A nanobody against a plant cupin domain

The starting design is a nanobody that lies across several strands of its target, a cupin domain protein of the (S)-ureidoglycine aminohydrolase type from flowering plants. All structures and binding effects here are model predictions, and experiments might show otherwise.

Target: MASSSSSNPEDMSTDPSNLTILVERDPPESRLAELGIKSWPKWGCPPGKFPLKFEAKQTSYLLKGKVKAYIKESSECVEFGARDLVTIPKGLSCTWDVSIAVDKHYKFDPS

Starting binder: DVQLQASGGGSVQAGGSLRLSCVASQNISRFQSMGWYRQVPGSQRERVALIIGEYTDYAGSVEGRFTISRDNAKNSIYLQMNNLKPEDSAVYYCRADGSRSYWGQGTQVTVSS

The two are predicted to dock like this:
């Protein structure tokens, strides 16, 4: 089976039909420092339900928030919140159901 | 590349109104969010309004006086500013978040007492 399923498109295969949101919960301070998250721009949104489309890979670290993300045309729902490091692949469309206002650092990951 | 052009600033007496416009060089429905920010010299830019699809949010200092809106056909967002106060004087910038963050050039709003 040459189409080994990998959720990371930078690995040896492309997997455009299996987009998902990766969550690393409460990463250690040394990992956050290595990534340089404090130098990343800030973004936030109020509670609510709104559709989002990610035209580039985005890595986010939530300072505050609680989100259920429903991935478009999938049964998958991904939950994340404060102190989570969240990676959203290029091309993903989802609906965020935000129950606690989001405050996060983020960056677009061109490579 | 995305270009944003903000306009509509000017001078007005306190209690007056202004309407700012921001025109994007591409279809604004592709952005995950857009907003209006303002900056006085020596301070950081502060967000005054946010729009995500149908949802809007405002800074407390402008709630009830400012309204952000979107016109997808004109690739534009607007900021209707009513009951203006001298503390609203600032350079106003529009911002869009999509494949990266984009900023427009500022437009000056001056409110005299």
């Amino acid at each position: 089976m040459a189409s080994s399923s990998s959720s990371n498109p930078e690995d040896m295969s492309t997997d455009p039909s299996n987009l998902t949101i990766l969550v690393e919960r409460d990463p250690p301070e040394s990992r956050l420092a290595e990534l340089g998250i404090k130098s990343w721009p800030k973004w936030g949104c109020p509670p609510g339900k709104f559709p989002l489309k990610f035209e580039a890979k985005q890595t986010s670290y939530l300072l505050k928030g609680k989100v259920k993300a429903y991935i478009k045309e999938s049964s998958e729902c991904v939950e994340f919140g404060a102190r989570d490091l969240v990676t959203i692949p290029k091309g993903l469309s989802c609906t965020w159901d935000v129950s606690i206002a989001v405050d996060k650092h983020y960056k677009f990951d061109p490579s | 590349d995305v270009q944003l052009q903000a306009s509509g600033g000017g001078s007005v007496q306190a209690g007056g109104s202004l309407r700012l416009s921001c025109v994007a060089s591409q279809n604004i429905s592709r952005f995950q969010s857009m907003g209006w920010y303002r900056q006085v010299p020596g301070s950081q830019r502060e967000r005054v309004a946010l729009i995500i699809g149908e949802y809007t949010d405002y800074a407390g200092s402008v709630e009830g006086r400012f309204t952000i809106s979107r016109d997808n056909a004109k690739n534009s967002i607007y900021l209707q500013m009513n009951n203006l106060k001298p503390e609203d004087s600032a350079v106003y910038y529009c911002r869009a978040d999509g494949s990266r963050s984009y900023w427009g050039q500022g437009t000056q709003v001056t409110v005299s007492s």

Numbering runs sequentially along each chain, not by an antibody scheme, and residues belong to the binder unless marked as the target's. In CDR1, R30 forms a salt bridge with target E55, and S33 hydrogen-bonds to target W43. Framework R47 bonds to the backbone of target G44. In CDR2, L50, I52, Y55 and D57 cover target W43, C45, P46, K49 and F50. In CDR3, R95, D97 and S101 all hydrogen-bond to target Y106. Each mutant is made from the best design so far and compared with it.

The first mutant combines L50→F, G53→A and S101→P. L50 rests on target C45, G53 has no steady partner, and S101 bonds to target Y106. Is binding tighter, looser or the same? Tighter, by prediction, and all three substitutions are kept. F50 spreads over target W43, C45 and P46, A53 grazes target F50 and P51, and P101 meets target P41. D97 trades its bond to target Y106 for contact with target W43. Broader nonpolar contact probably helps, though no single substitution can take the credit.

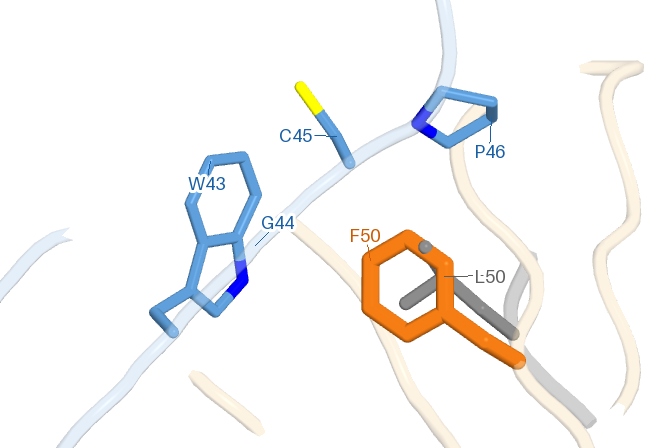
L50→F beside target W43, G44, C45 and P46, with the old side chain gray, the new one orange and target residues blue. Throughout, dashed lines are the polar contacts of just the one model drawn; the description keeps to bonds found in a majority of the models.

R95 now hydrogen-bonds to the backbone of target K42. Would R95→Y strengthen the grip? No, the predicted grip is far weaker. The mutant has no reliable placement on the target. Tyrosine may be unable to replace arginine's long, flexible reach to the backbone.

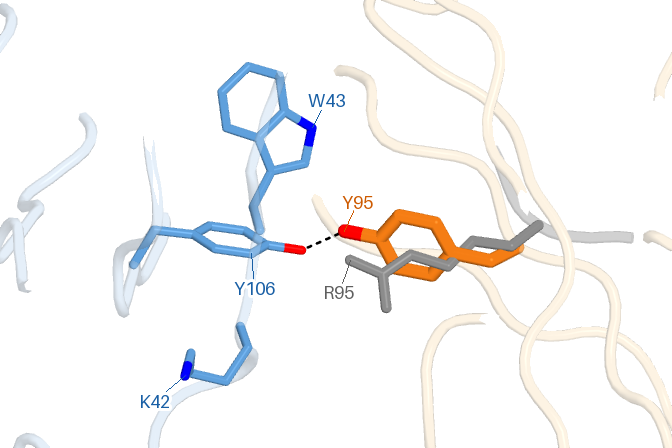
R95→Y with target K42, W43 and Y106.

R100, in CDR3, only brushes target F108. True or false: R100→G changes binding very little? False; computed binding improves, and the substitution is carried forward. G100 lies lightly against target Y106 and F108, which hardly explains the gain. Shedding a bulky, charged side chain may let the loop settle beside these rings.

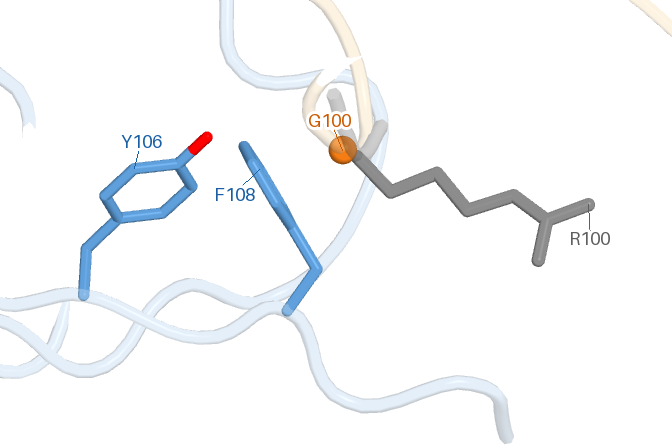
R100→G with target Y106 and F108.

At this stage Q32, in CDR1, lies against target L52 and F54 and bonds to the backbone of target K53. Is binding better after Q32→M? No, it is predicted to be much worse. M32 touches target W43 and F54, and R30 adds contact with target E55. Methionine has no amide to bond with the backbone, and nonpolar contact apparently cannot compensate.

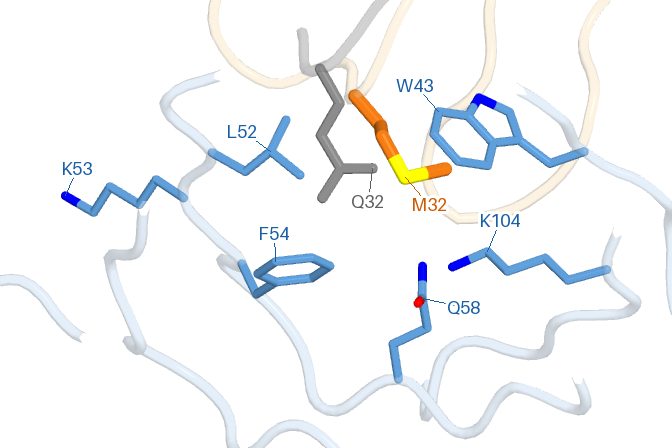
Q32→M with target W43, L52, K53 and F54.

The next mutant carries R30→N, I52→N and P101→I. R30 pairs with target E55, I52 sits against target W43 and F50, and P101 rests on target P41. Does the set improve, impair or maintain binding? It likely impairs it severely, and the model finds no dependable arrangement for the complex. Losing a charge pair and putting a polar group against aromatic rings could both hurt, but the three effects cannot be separated.

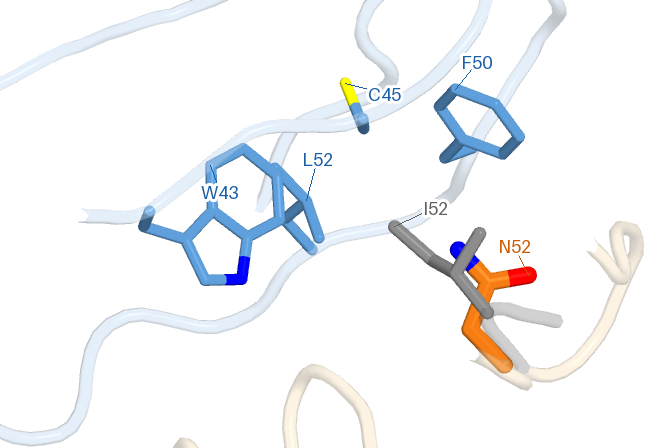
I52→N with target W43, C45, F50 and L52, the mutant laid onto the earlier design's pose.

G98, in CDR3, just reaches target F108. Is G98→I a gain or a loss? Seemingly neither; the prediction is a wash, so glycine stays. I98 only skims target E55 and F108, suggesting that there is room here but little for an aliphatic side chain to hold.

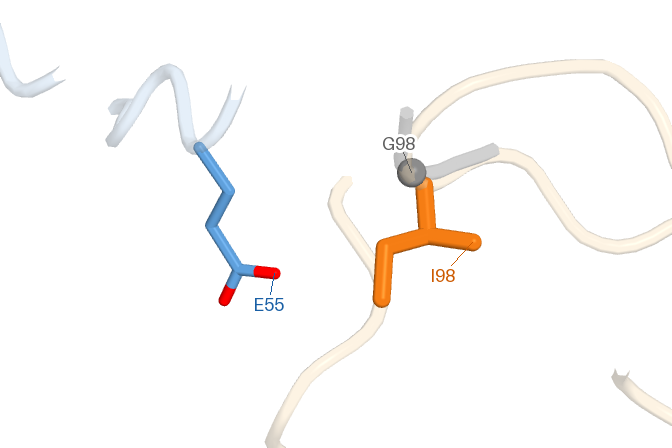
G98→I beside target E55.

S33 hydrogen-bonds to target W43. Does S33→T make binding tighter, looser or the same? Much looser, in the model. T33 keeps the bond and presses against the ring, and D97 regains its bond to target Y106, but binder F50 loses contact with target W43. The added methyl group may crowd a closely fitted spot.

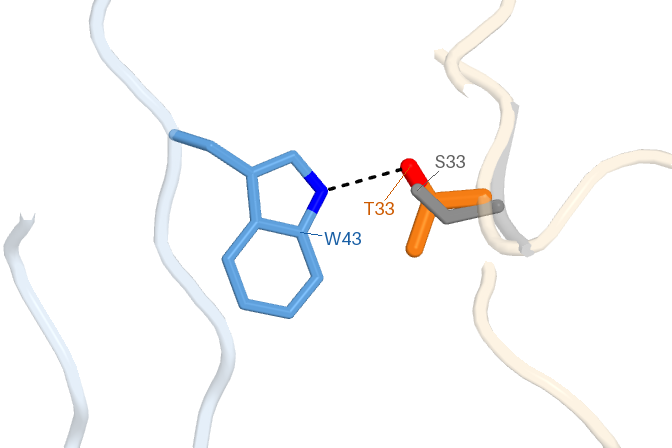
S33→T beside target W43.

Binder F50 covers target W43, C45 and P46. Would F50→Y strengthen the grip? No, it is expected to weaken it greatly, and the binder's position becomes uncertain. The only addition is a hydroxyl, which suggests that this mostly nonpolar patch lacks the room or a partner for it.

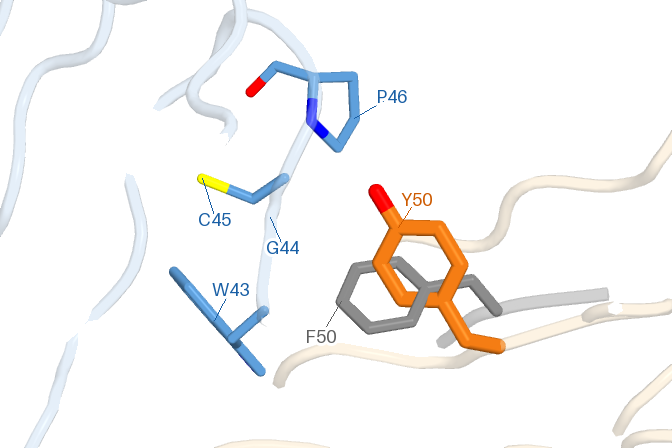
F50→Y with target W43, G44, C45 and P46.

G98→Y and S99→N come together in CDR3, where G98 grazes target F108 and S99 grazes target A56 and F108. True or false: the pair changes binding very little? False; predicted binding improves, and both substitutions join the best design so far. Y98 lies against target E55 and hydrogen-bonds to it, N99 keeps the light contacts of serine, and D97 again bonds to target Y106. The tyrosine is a tempting explanation, but this mutant does not isolate it.

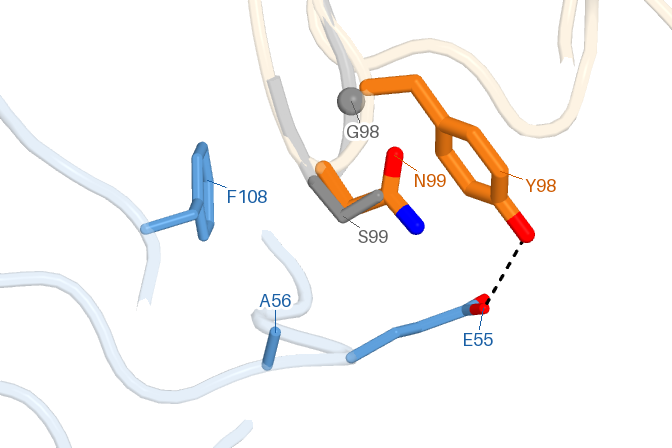
G98→Y and S99→N with target E55, A56 and F108.

F50→H puts a different ring in place of the one covering target W43, C45 and P46. Is binding better? No, it is computed to be far worse. H50 makes only faint contact with target W43 and G44. Being smaller and more polar, histidine probably covers this patch poorly, so an aromatic ring alone is not enough.

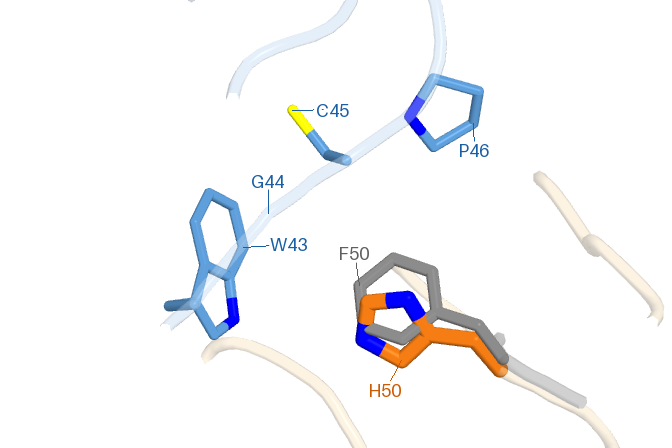
F50→H with target W43, G44, C45 and P46.

R30 forms the salt bridge with target E55. Does R30→L improve, impair or maintain binding? The model says it impairs it sharply. L30 still touches the glutamate but cannot balance its charge. Y98 also loses its bond to target E55, and Y55 its bond to the backbone of target K49, so the salt bridge may help position the whole binder.

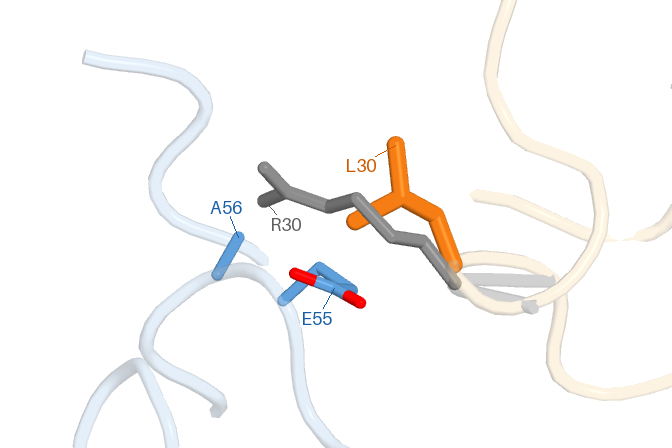
R30→L with target E55 and A56, the old binder laid onto the new pose.

F50→T is paired with G100→S. Binder F50 spans target W43, C45 and P46, while G100 brushes target Y106 and F108. Is this a gain or a loss? Seemingly a heavy loss in predicted binding. T50 reaches only target W43, and S100 just skims target F108. CDR3 picks up other contacts, but the R30 salt bridge goes, as do the bonds from R47 and R95 to the target backbone. The small threonine is a plausible cause, though serine may contribute.

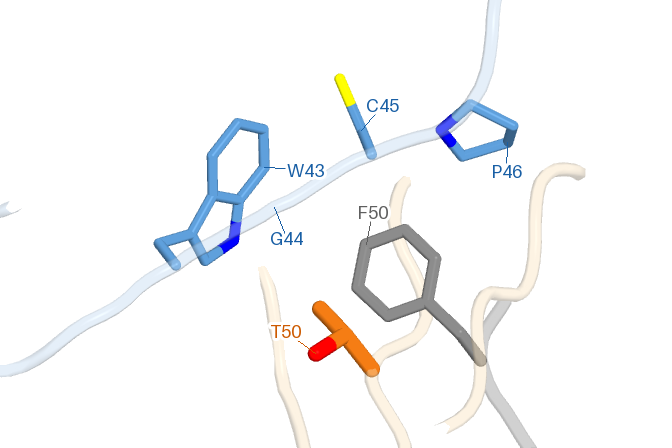
F50→T with target W43, G44, C45 and P46.

Y98 leans on target E55 and hydrogen-bonds to it. Is binding tighter, looser or the same with Y98→N? About the same, by prediction, and tyrosine stays. N98 barely reaches target E55 and F108. The tyrosine's bond thus appears dispensable, a warning against crediting it with the earlier gain.

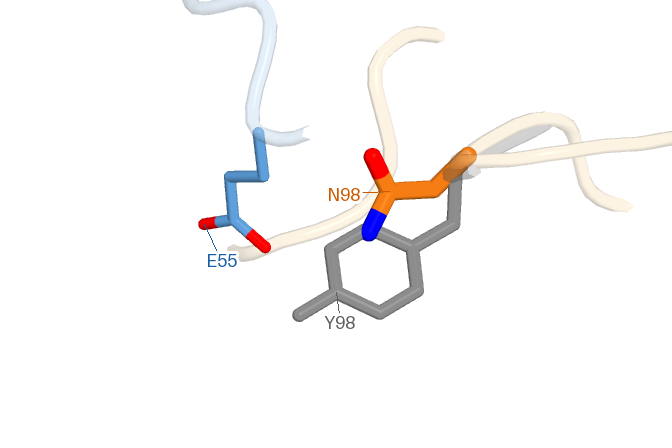
Y98→N beside target E55.

A53→F comes with D97→E. A53 grazes target F50 and P51, and D97 touches target W43 while bonding to target Y106. Would the pair strengthen the grip? No, modelled binding stays roughly where it is, and neither is adopted. F53 makes fuller contact with the same partners, and E97 keeps aspartate's contacts and charge. R95 gains a bond to target Y106 and N99 meets target E55, while Y98 loses its bond. These changes may be minor or may cancel.

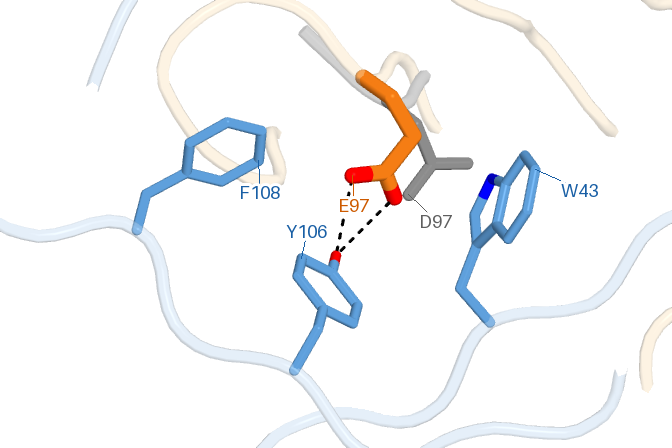
D97→E with target W43, Y106 and F108.

Another mutant combines F50→L, Y55→R and D97→R. Binder F50 covers target W43, C45 and P46; Y55 lies against target G48 and F50 and bonds to the backbone of target K49; D97 engages target W43 and Y106. True or false: binding changes very little? False; predicted binding deteriorates badly, with no trustworthy structure for the complex. Two rings are lost and two positive charges arrive at a lysine-rich surface, so the blame cannot be assigned.

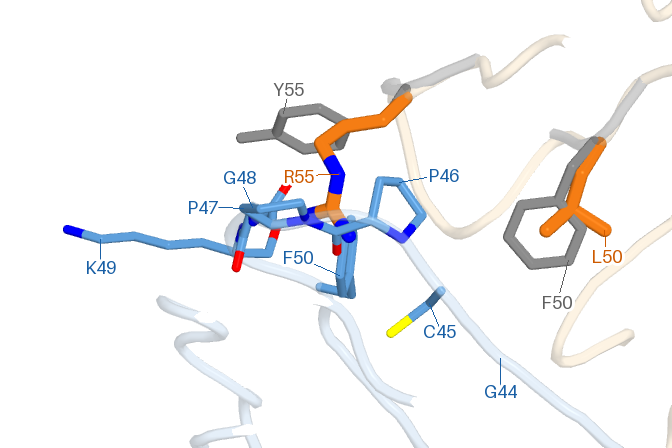
Y55→R and F50→L along target G44 to F50, the mutant laid onto the earlier design's pose.

A53→M, D57→W and N99→Y all add bulk. A53 brushes target F50 and P51, D57 rests on target P46, and N99 brushes target A56 and F108. Is binding better? No, it is expected to be much worse. M53 meets target P51, W57 target P46, and Y99 target A56 and F108. Yet binder F50 leaves target W43, and Y55 loses both target G48 and its backbone bond. The larger side chains may together push CDR2 out of position.

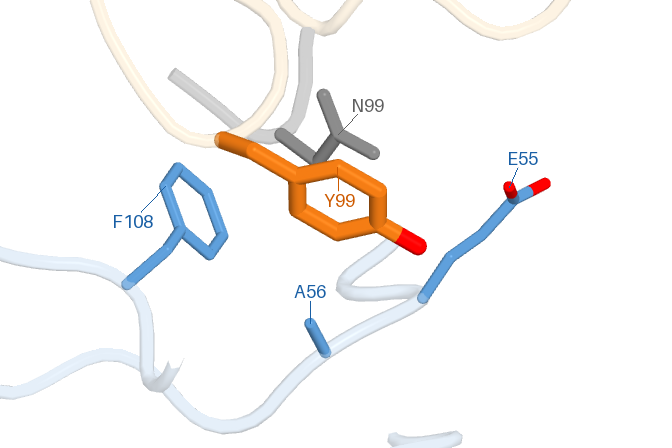
N99→Y with target E55, A56 and F108.

D97 touches target W43 and bonds to target Y106. Does D97→N improve, impair or maintain binding? It likely impairs it greatly, according to the model. N97 keeps those contacts, R95 gains a bond to target Y106, and N99 settles against target A56, so the contacts do not explain the loss. The negative charge may matter, which would fit the tolerance of glutamate alongside A53→F.

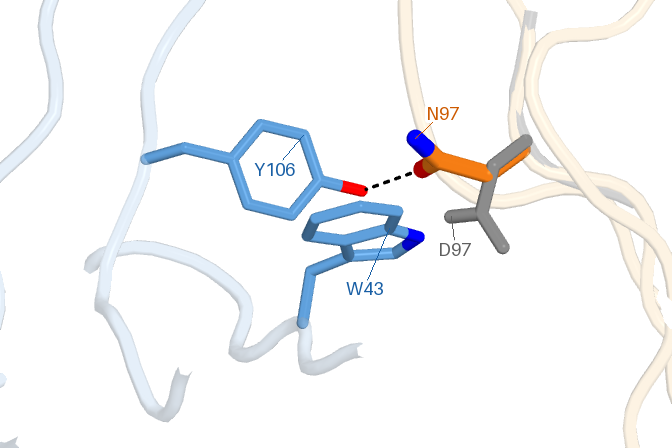
D97→N with target W43 and Y106.

Q32 rests on target L52 and bonds to the backbone of target K53. Is Q32→I a gain or a loss? Seemingly a large loss in computed binding. I32 touches target K53, while F31 meets target P51 and L52 and forms a backbone bond with target K53. However, the R30 salt bridge breaks, Y55 leaves target G48, and D97 leaves target W43. As with methionine, removing the amide probably costs CDR1 an anchor.

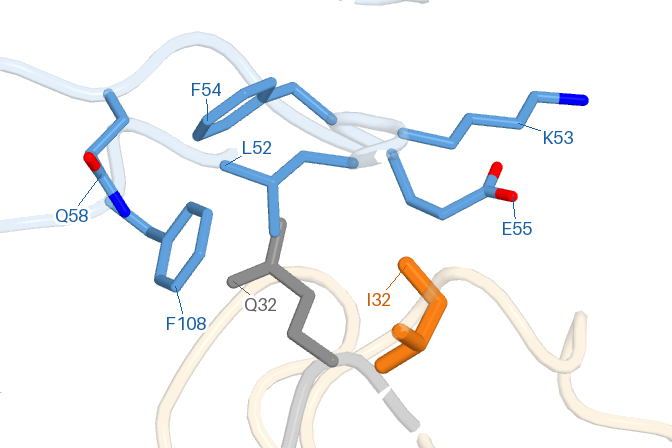
Q32→I with target L52, K53, F54 and E55.

The best design overall carries L50→F, G53→A, G98→Y, S99→N, R100→G and S101→P. It is predicted to bind far better than the start, and its interface is modelled with confidence.

Final binder: DVQLQASGGGSVQAGGSLRLSCVASQNISRFQSMGWYRQVPGSQRERVAFIIAEYTDYAGSVEGRFTISRDNAKNSIYLQMNNLKPEDSAVYYCRADYNGPYWGQGTQVTVSS

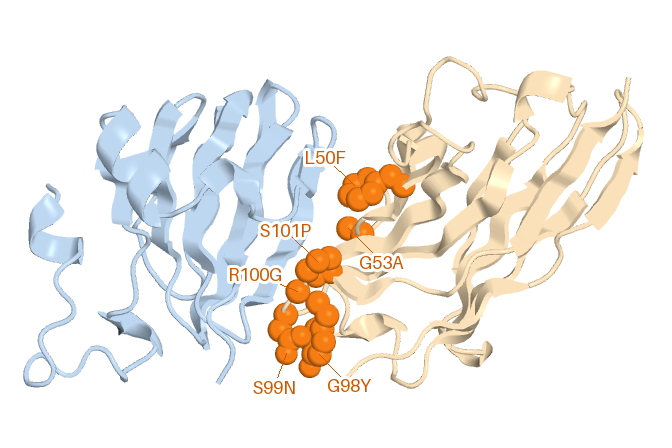
The whole final complex, with the target pale blue, the binder pale orange and side chains that differ from the start as orange spheres.

The predictions favor a close fit around target W43: phenylalanine at binder position 50, a small serine at 33 and an acidic residue at 97. They also favor arginine at 30 to pair with target E55, glutamine at 32 for the backbone of target K53, and arginine at 95 for the backbone of target K42. R47, I52, Y55, D57 and P101 complete the interface, though none is tested alone. Glycine is preferred to arginine at 100, while 98 accepts varied side chains.

The changes to avoid, on these predictions, are polar side chains at 50, an added methyl at 33, loss of charge at 30, 95 or 97, nonpolar replacements at 32, and added bulk at 53, 57 and 99 together. New contacts seem to be worth little when they displace the existing anchors.